Q: The target is a HIT family protein from Actinomycetes: MGSVFSAIINGDLPGRFVWEDEDVVAFLTIAPITQGHTLIVPRKEVDHWQEVDGELWTKVMDVARIVGQAVRPAFDAPRAGLLIAGLEVPHLHVHVFPAYDLGDFNISNANPDPSQESQDDAMTKLRGALRDLGYANNVPD

The starting design is an 80-residue minibinder: RKKKKIISEEILDIVKEYIESIVKKKRRKYARLAKEAGGKSIEDIFSLEKFKDWLDNQFGLKENLSEEELEELYEKIVSN

Where on the target is the site?

A: It takes in the target's N-terminal region from M1 to P14, the loop residues T29 to A31, E88 and V89, and a stretch from I107 to Q116. Every structure and effect here is computed, by comparing predicted interfaces, and none is measured. The starting design, our first incumbent, has no reliable placement on the target.

Q: Does E10F+Y18S+K26A+K29L, all in the binder's first helix, weaken or strengthen the association?

A: It weakens it, by prediction. The candidate gives up three charges and a tyrosine while adding hydrophobic groups, but neither design has a trustworthy pose, so no contact explains the loss.

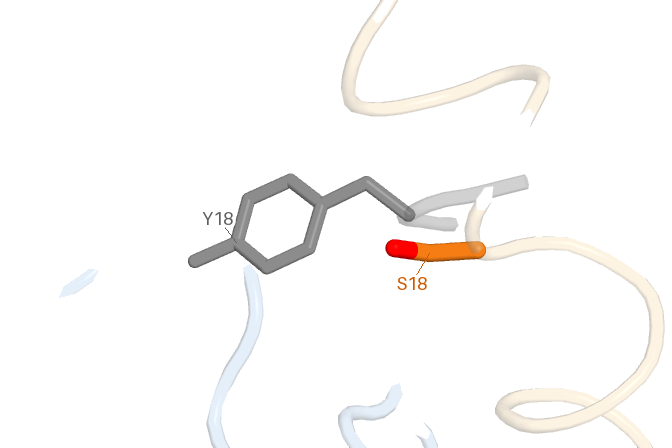
Y18S, with the old binder laid onto the new pose and no target residue near enough to draw; close-ups show old side chains gray, new ones orange and target residues blue. Only one of the repeated predictions is pictured each time, with dashes for its possible hydrogen bonds; some don't hold up in repeat predictions, and the text doesn't count them.

Q: Would V23P+K29Y, in the same helix, be a gain or a loss for binding?

A: A predicted loss. Proline lacks the backbone hydrogen a helix relies on and may distort this one, though the pose remains uncertain and either replacement could be responsible.

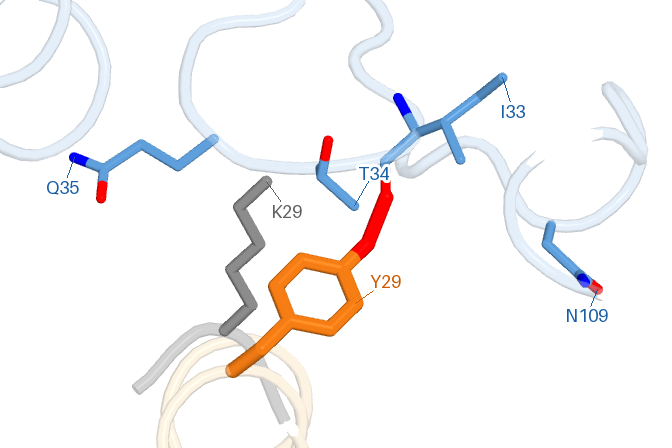
K29Y near target I33, T34, Q35 and N109, with the old binder laid onto the new pose.

Q: Could K4A+E10S+K29T+W54H cost the binder some of its grip?

A: Yes, the modelled grip loosens. Three charged side chains go from the binder's opening loop and first helix, and a large ring shrinks in the second helix. Without a settled pose, the cause stays open.

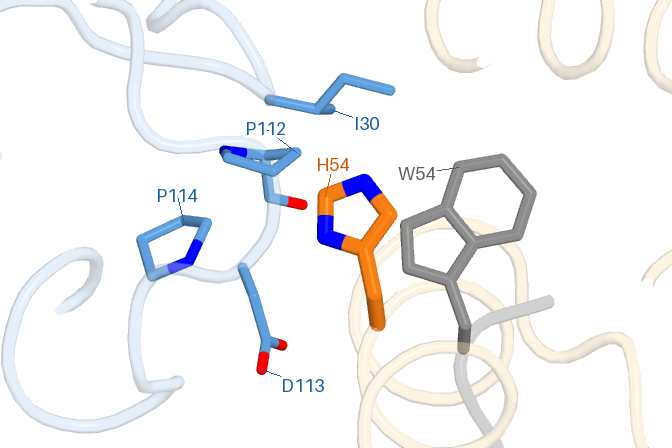
W54H beside target I30, P112, D113 and P114.

Q: Is F59H+L61I bad news for binding?

A: Yes, it's predicted to be bad news. A second-helix phenylalanine becomes more polar and a loop leucine changes its branching, with no dependable contacts to show which matters.

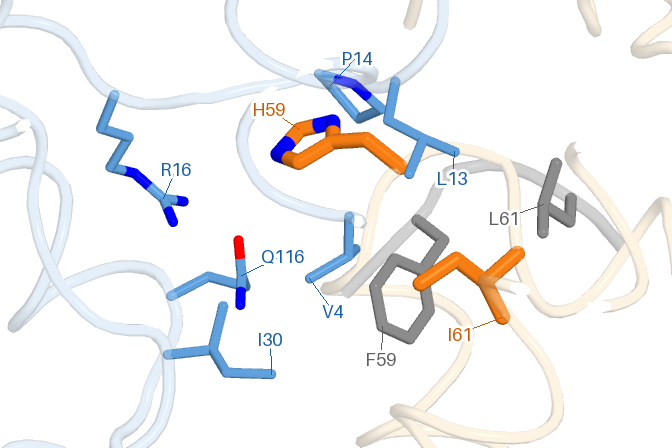
F59H+L61I with target V4, L13, P14, R16, I30 and Q116.

Q: Does F59Q alone weaken or strengthen the association?

A: It weakens the computed association. Placement is still uncertain, but this single replacement suggests that binder position 59 prefers a hydrophobic ring to a polar amide.

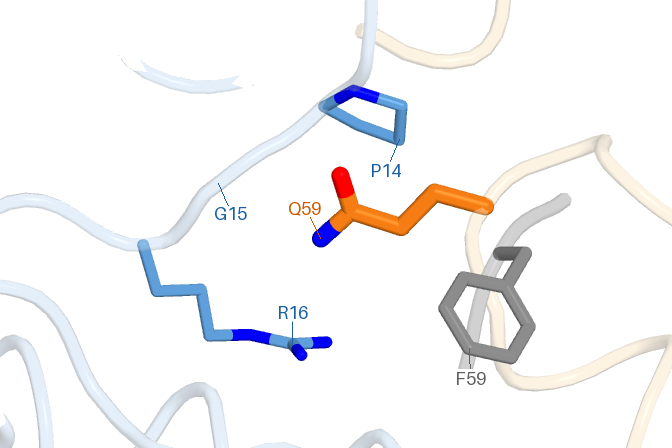
F59Q near target P14, G15 and R16, with the old binder laid onto the new pose.

Q: Would E17A be a gain or a loss?

A: Neither one, by prediction. Trimming this first-helix acid leaves the binder without a clear pose, and the starting design remains the incumbent.

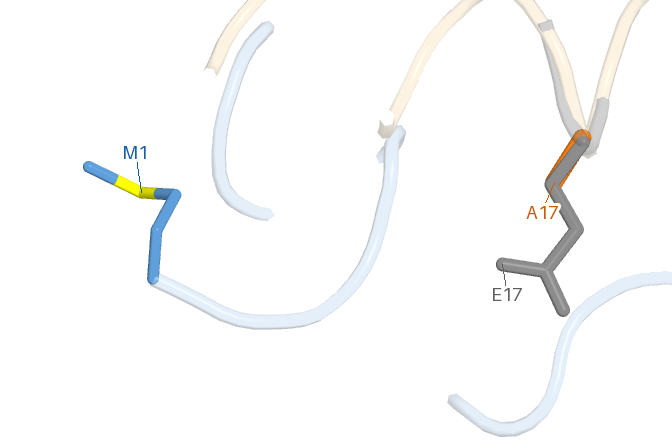
E17A beside target M1.

Q: Could W54K cost the binder some grip?

A: Yes, the predicted grip loosens. A flexible, charged side chain displaces a broad aromatic one in the second helix. The ring may serve the fold or the interface; the uncertain poses cannot say which.

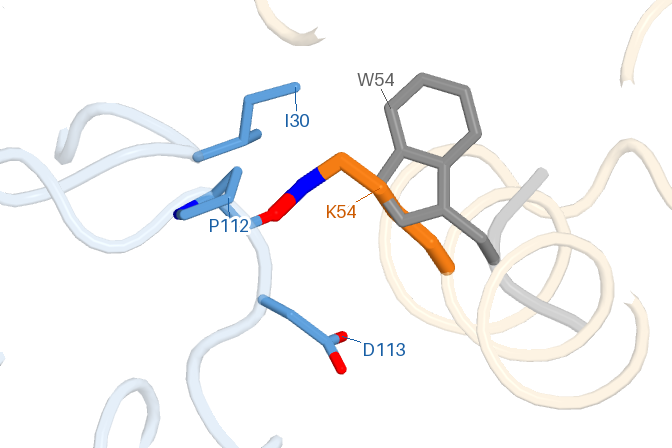
W54K beside target I30, P112 and D113.

Q: Is I11V+Q58R bad news for binding?

A: Yes, the prediction is bad news. A first-helix hydrophobic side chain shrinks, and a second-helix amide becomes long and positive. Again there are no reliable contacts to explain it.

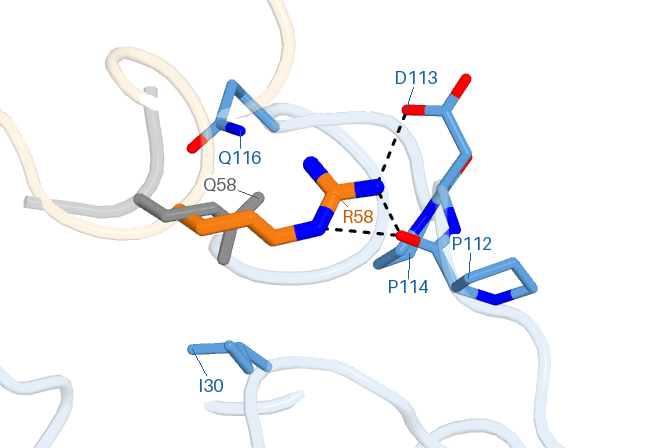
Q58R with target I30, P112, D113, P114 and Q116.

Q: Does Q58N weaken or strengthen the association?

A: It strengthens the predicted association, and this candidate becomes the incumbent. The binder now takes a well-defined position, with its N58 resting against target I30. Asparagine keeps glutamine's amide but is one carbon shorter, which plausibly lets the second helix fit against that target loop.

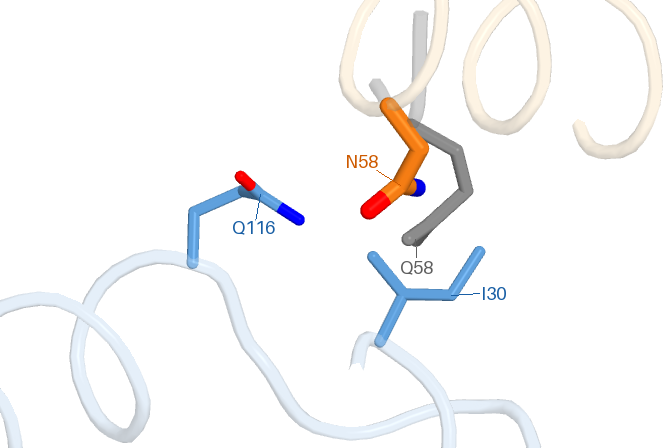
Q58N beside target I30 and Q116.

Q: With N58 carried forward, would K25E+N58M be a gain or a loss?

A: A large predicted loss. In the incumbent, the binder's first-helix K25 forms a salt bridge with target E88 and touches target P112, while binder N58 meets target I30. The candidate loses its defined pose. Glutamate may repel E88, and methionine may be too long for position 58, but the effects cannot be separated.

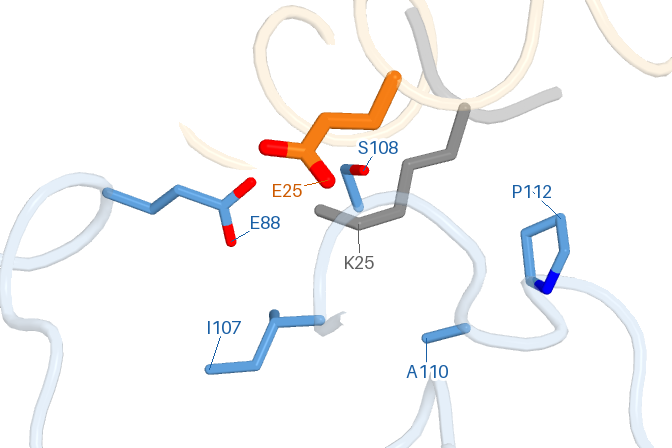
K25E near target E88, I107, S108, A110 and P112, with the candidate laid onto the earlier design's pose.

Q: Could K5Y+I14T+Y30K+N57S cost the binder some grip?

A: Yes, the modelled grip loosens sharply. In the incumbent, the binder's loop residue K5 hydrogen-bonds to the backbone of target G11, its I14 lies against target G2, S3 and V4, its Y30 hydrogen-bonds to target D113, and its N57 touches target Q116. The candidate has no reliable placement, perhaps because widely separated footholds change together.

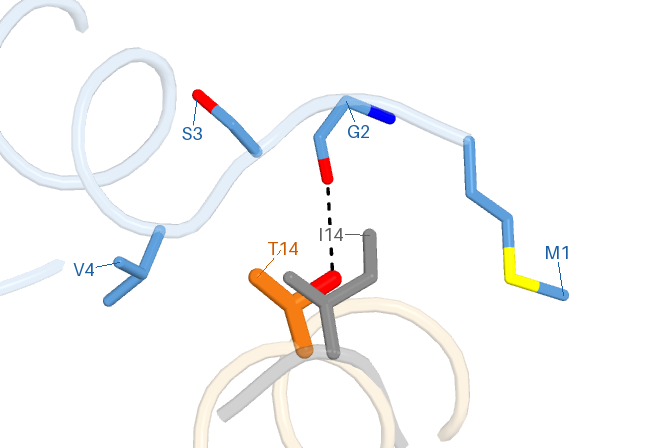
I14T beside target M1, G2, S3 and V4.

Q: Is I22V+K25P+R28E+F59L bad news for binding?

A: Yes, it's expected to be bad news, and the pose becomes uncertain. Binder I22 and F59, which both lean on target I30, get smaller, and binder R28, which only grazes target S108, reverses its charge. Proline removes the lysine that pairs with target E88 and may also bend the first helix. Any of these could contribute.

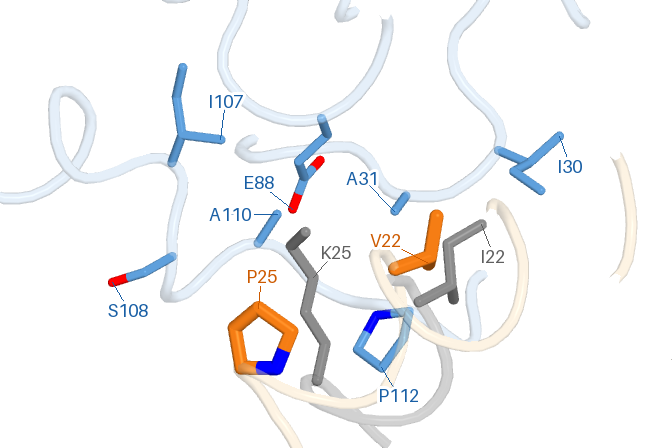
K25P+I22V near target I30, A31, E88 and P112, with the candidate laid onto the earlier design's pose.

Q: Does K26F+N57D weaken or strengthen the association?

A: It greatly strengthens the computed association, and both replacements join the incumbent. Binder K26 offers a hydrogen bond to the backbone of target P112 and a salt bridge to target D113; F26 gives up both and lies against those same residues. Binder D57 touches target Q116, as the asparagine does.

Elsewhere, binder I14, Y18 and K25 gain contacts with target M1, I30 and I107 respectively, while binder K29 leaves target P112. Aromatic rings often sit well on proline, so F26 may seat the helix better, though D57 could share the credit.

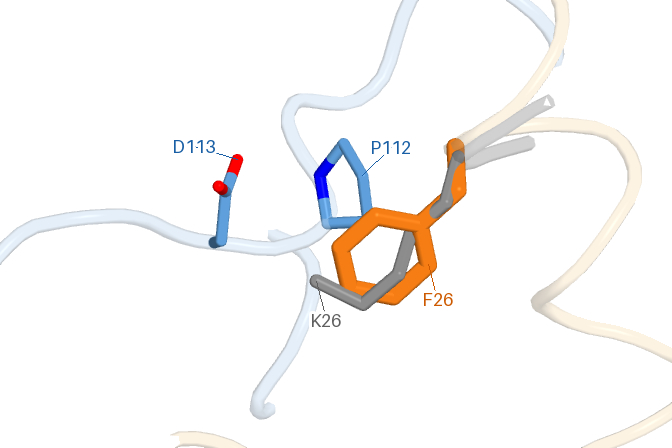
K26F beside target P112 and D113.

Q: Would I11V+K25L be a gain or a loss?

A: Neither one in the prediction, so the incumbent stays. Binder L25 loses the lysine's salt bridge to target E88 and its contact with I107, but keeps target A110 and P112 and adds S108. Binder V11 reaches target L13 as well as D12, while binder I14 and I22 lose target M1 and I30 respectively. The salt bridge appears dispensable, or its loss is offset.

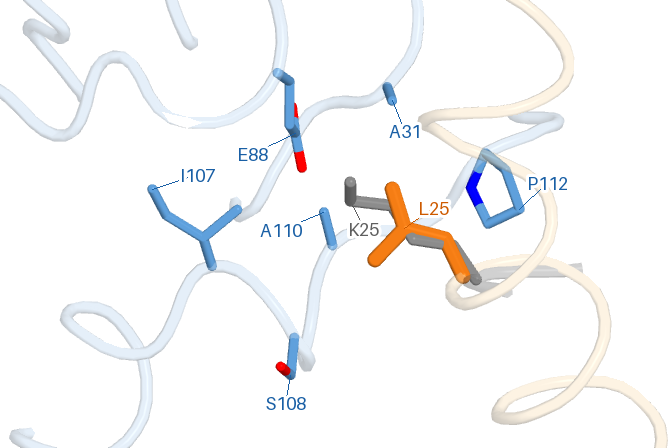
K25L among target A31, E88, I107, S108, A110 and P112.

Q: Could R28L+F59L cost the binder some grip?

A: Yes, the predicted grip loosens. In this incumbent, binder R28 hydrogen-bonds to the backbone of target S108, which a leucine side chain cannot do. Binder F59 rests on target L13 and I30, whereas L59 only brushes them and P14. Both positions seem to lose useful contact, even though binder K29 regains target P112.

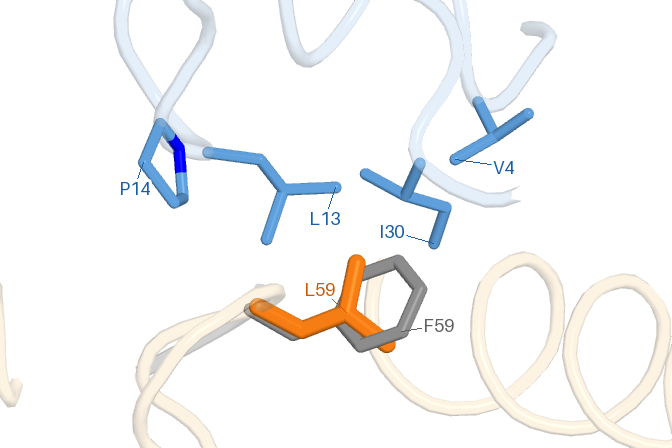
F59L beside target V4, L13, P14 and I30.

Q: Is I11K+K29H bad news for binding?

A: Yes, it's bad news as modelled. Binder H29 keeps the hydrogen bond to target N111 and leans on N111 and P112, but lacks the lysine's salt bridge to target D113. Binder position 11 shifts from target D12 to L13, binder I14 loses target G2 and S3, and binder I22 loses target I30. The missing charge pair, or a new charge beside a leucine, could be the cause.

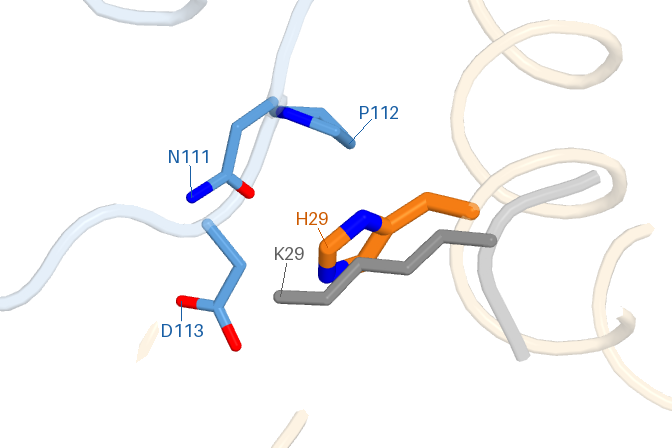
K29H beside target N111, P112 and D113.

Q: Does I14L+I22L+K25L+R28K weaken or strengthen the association?

A: It strengthens it, by prediction, and all four first-helix replacements enter the incumbent. Binder L14 still covers target M1 to V4, and binder L22 still meets target I30. Binder L25 gives up target E88 and I107 and lies against S108, A110 and P112. Binder K28 keeps the hydrogen bond to the backbone of target S108 and adds others to S108 and N109.

Binder I11 also reaches target A7, and binder K29 settles against target N111. Since K25L brings no net gain when paired with I11V, the added hydrogen bonds or the reshaped side chains at 14 and 22 may matter more, but none is isolated.

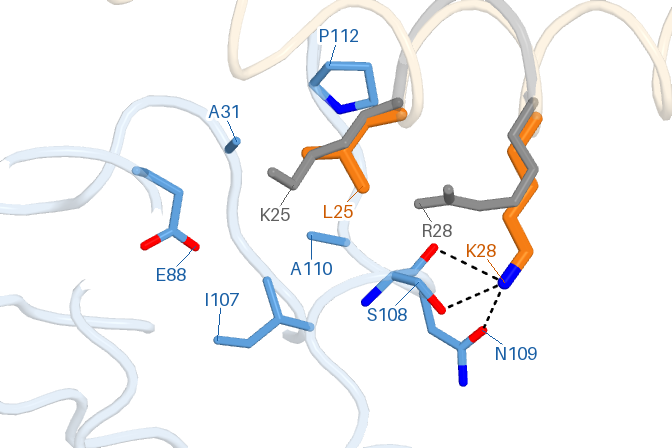
K25L+R28K with target E88, I107, S108, N109, A110 and P112.

Q: Would F26N+F59M be a gain or a loss?

A: A large computed loss, with no dependable pose left. Binder F26 covers target P112 and D113, and binder F59 spans target L13 and I30. A small amide and a flexible thioether probably cannot supply the same flat surfaces, though their shares of the loss are unknown.

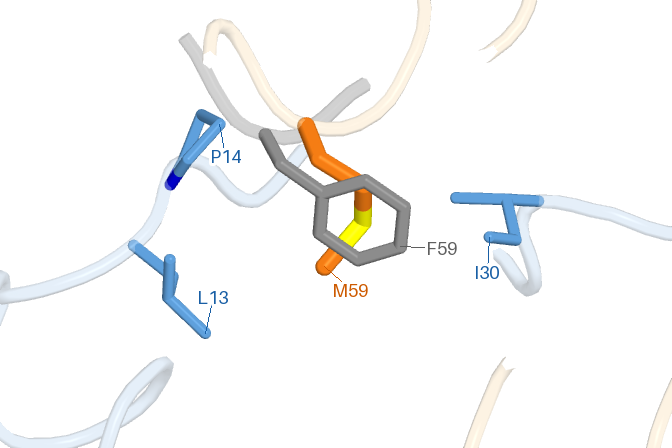
F59M beside target L13, P14 and I30.

Q: Could L33I cost the binder some grip?

A: No, the expected grip stays about as before, and the replacement is not kept. Neither side chain at this first-helix position makes lasting contact with the target, which probably explains the indifference.

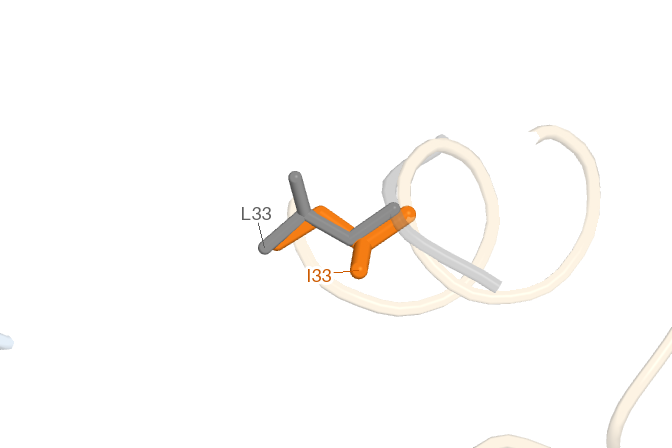
L33I, with no target residue near enough to draw.

Q: Which design comes out best overall?

A: The one carrying I14L+I22L+K25L+K26F+R28K+N57D+Q58N. It has a confidently modelled interface and is predicted to bind far better than the start.

Its sequence is: RKKKKIISEEILDLVKEYIESLVKLFRKKYARLAKEAGGKSIEDIFSLEKFKDWLDDNFGLKENLSEEELEELYEKIVSN

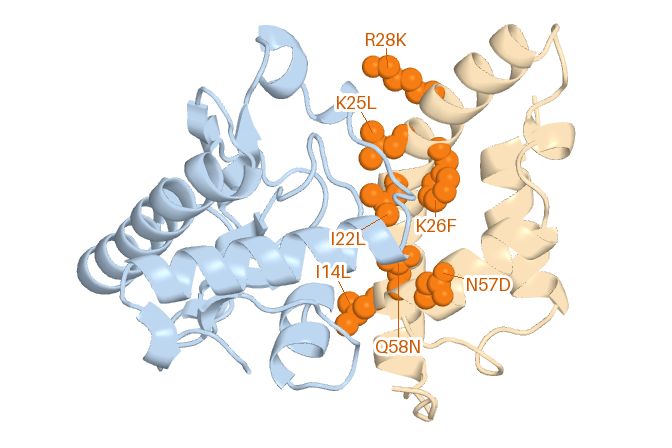
The whole final complex, with the target pale blue, the binder pale orange and side chains that differ from the start as orange spheres.

Q: What does this target want from a binder?

A: The predictions favor a largely hydrophobic face built from two helices. Target I30 is its hub, met by binder Y18, L22, W54, N58 and F59. Single replacements support the short asparagine at 58 and, in designs without a clear pose, the aromatic rings at 54 and 59. Aliphatic side chains at binder 11, 14 and 15 cover the target's N-terminal region, while binder L25 and an aromatic ring at 26 cover target P112.

Around that face, the predictions favor polar partners: binder K5 for the backbone of target G11, K28 for target S108 and N109, K29 for target N111 and D113, Y30 for target D113, and D57 beside target Q116. Apart from positions 54, 58 and 59, these preferences rest on modelled contacts and grouped replacements, so they are less certain.

The predictions argue against shrinking or removing the binder's interface rings, placing long side chains at 58, putting an acid at 25 near target E88, or introducing proline into the first helix. They do not call for keeping every salt bridge: at binder 25 and 26, the favored design has hydrophobic contact in their place.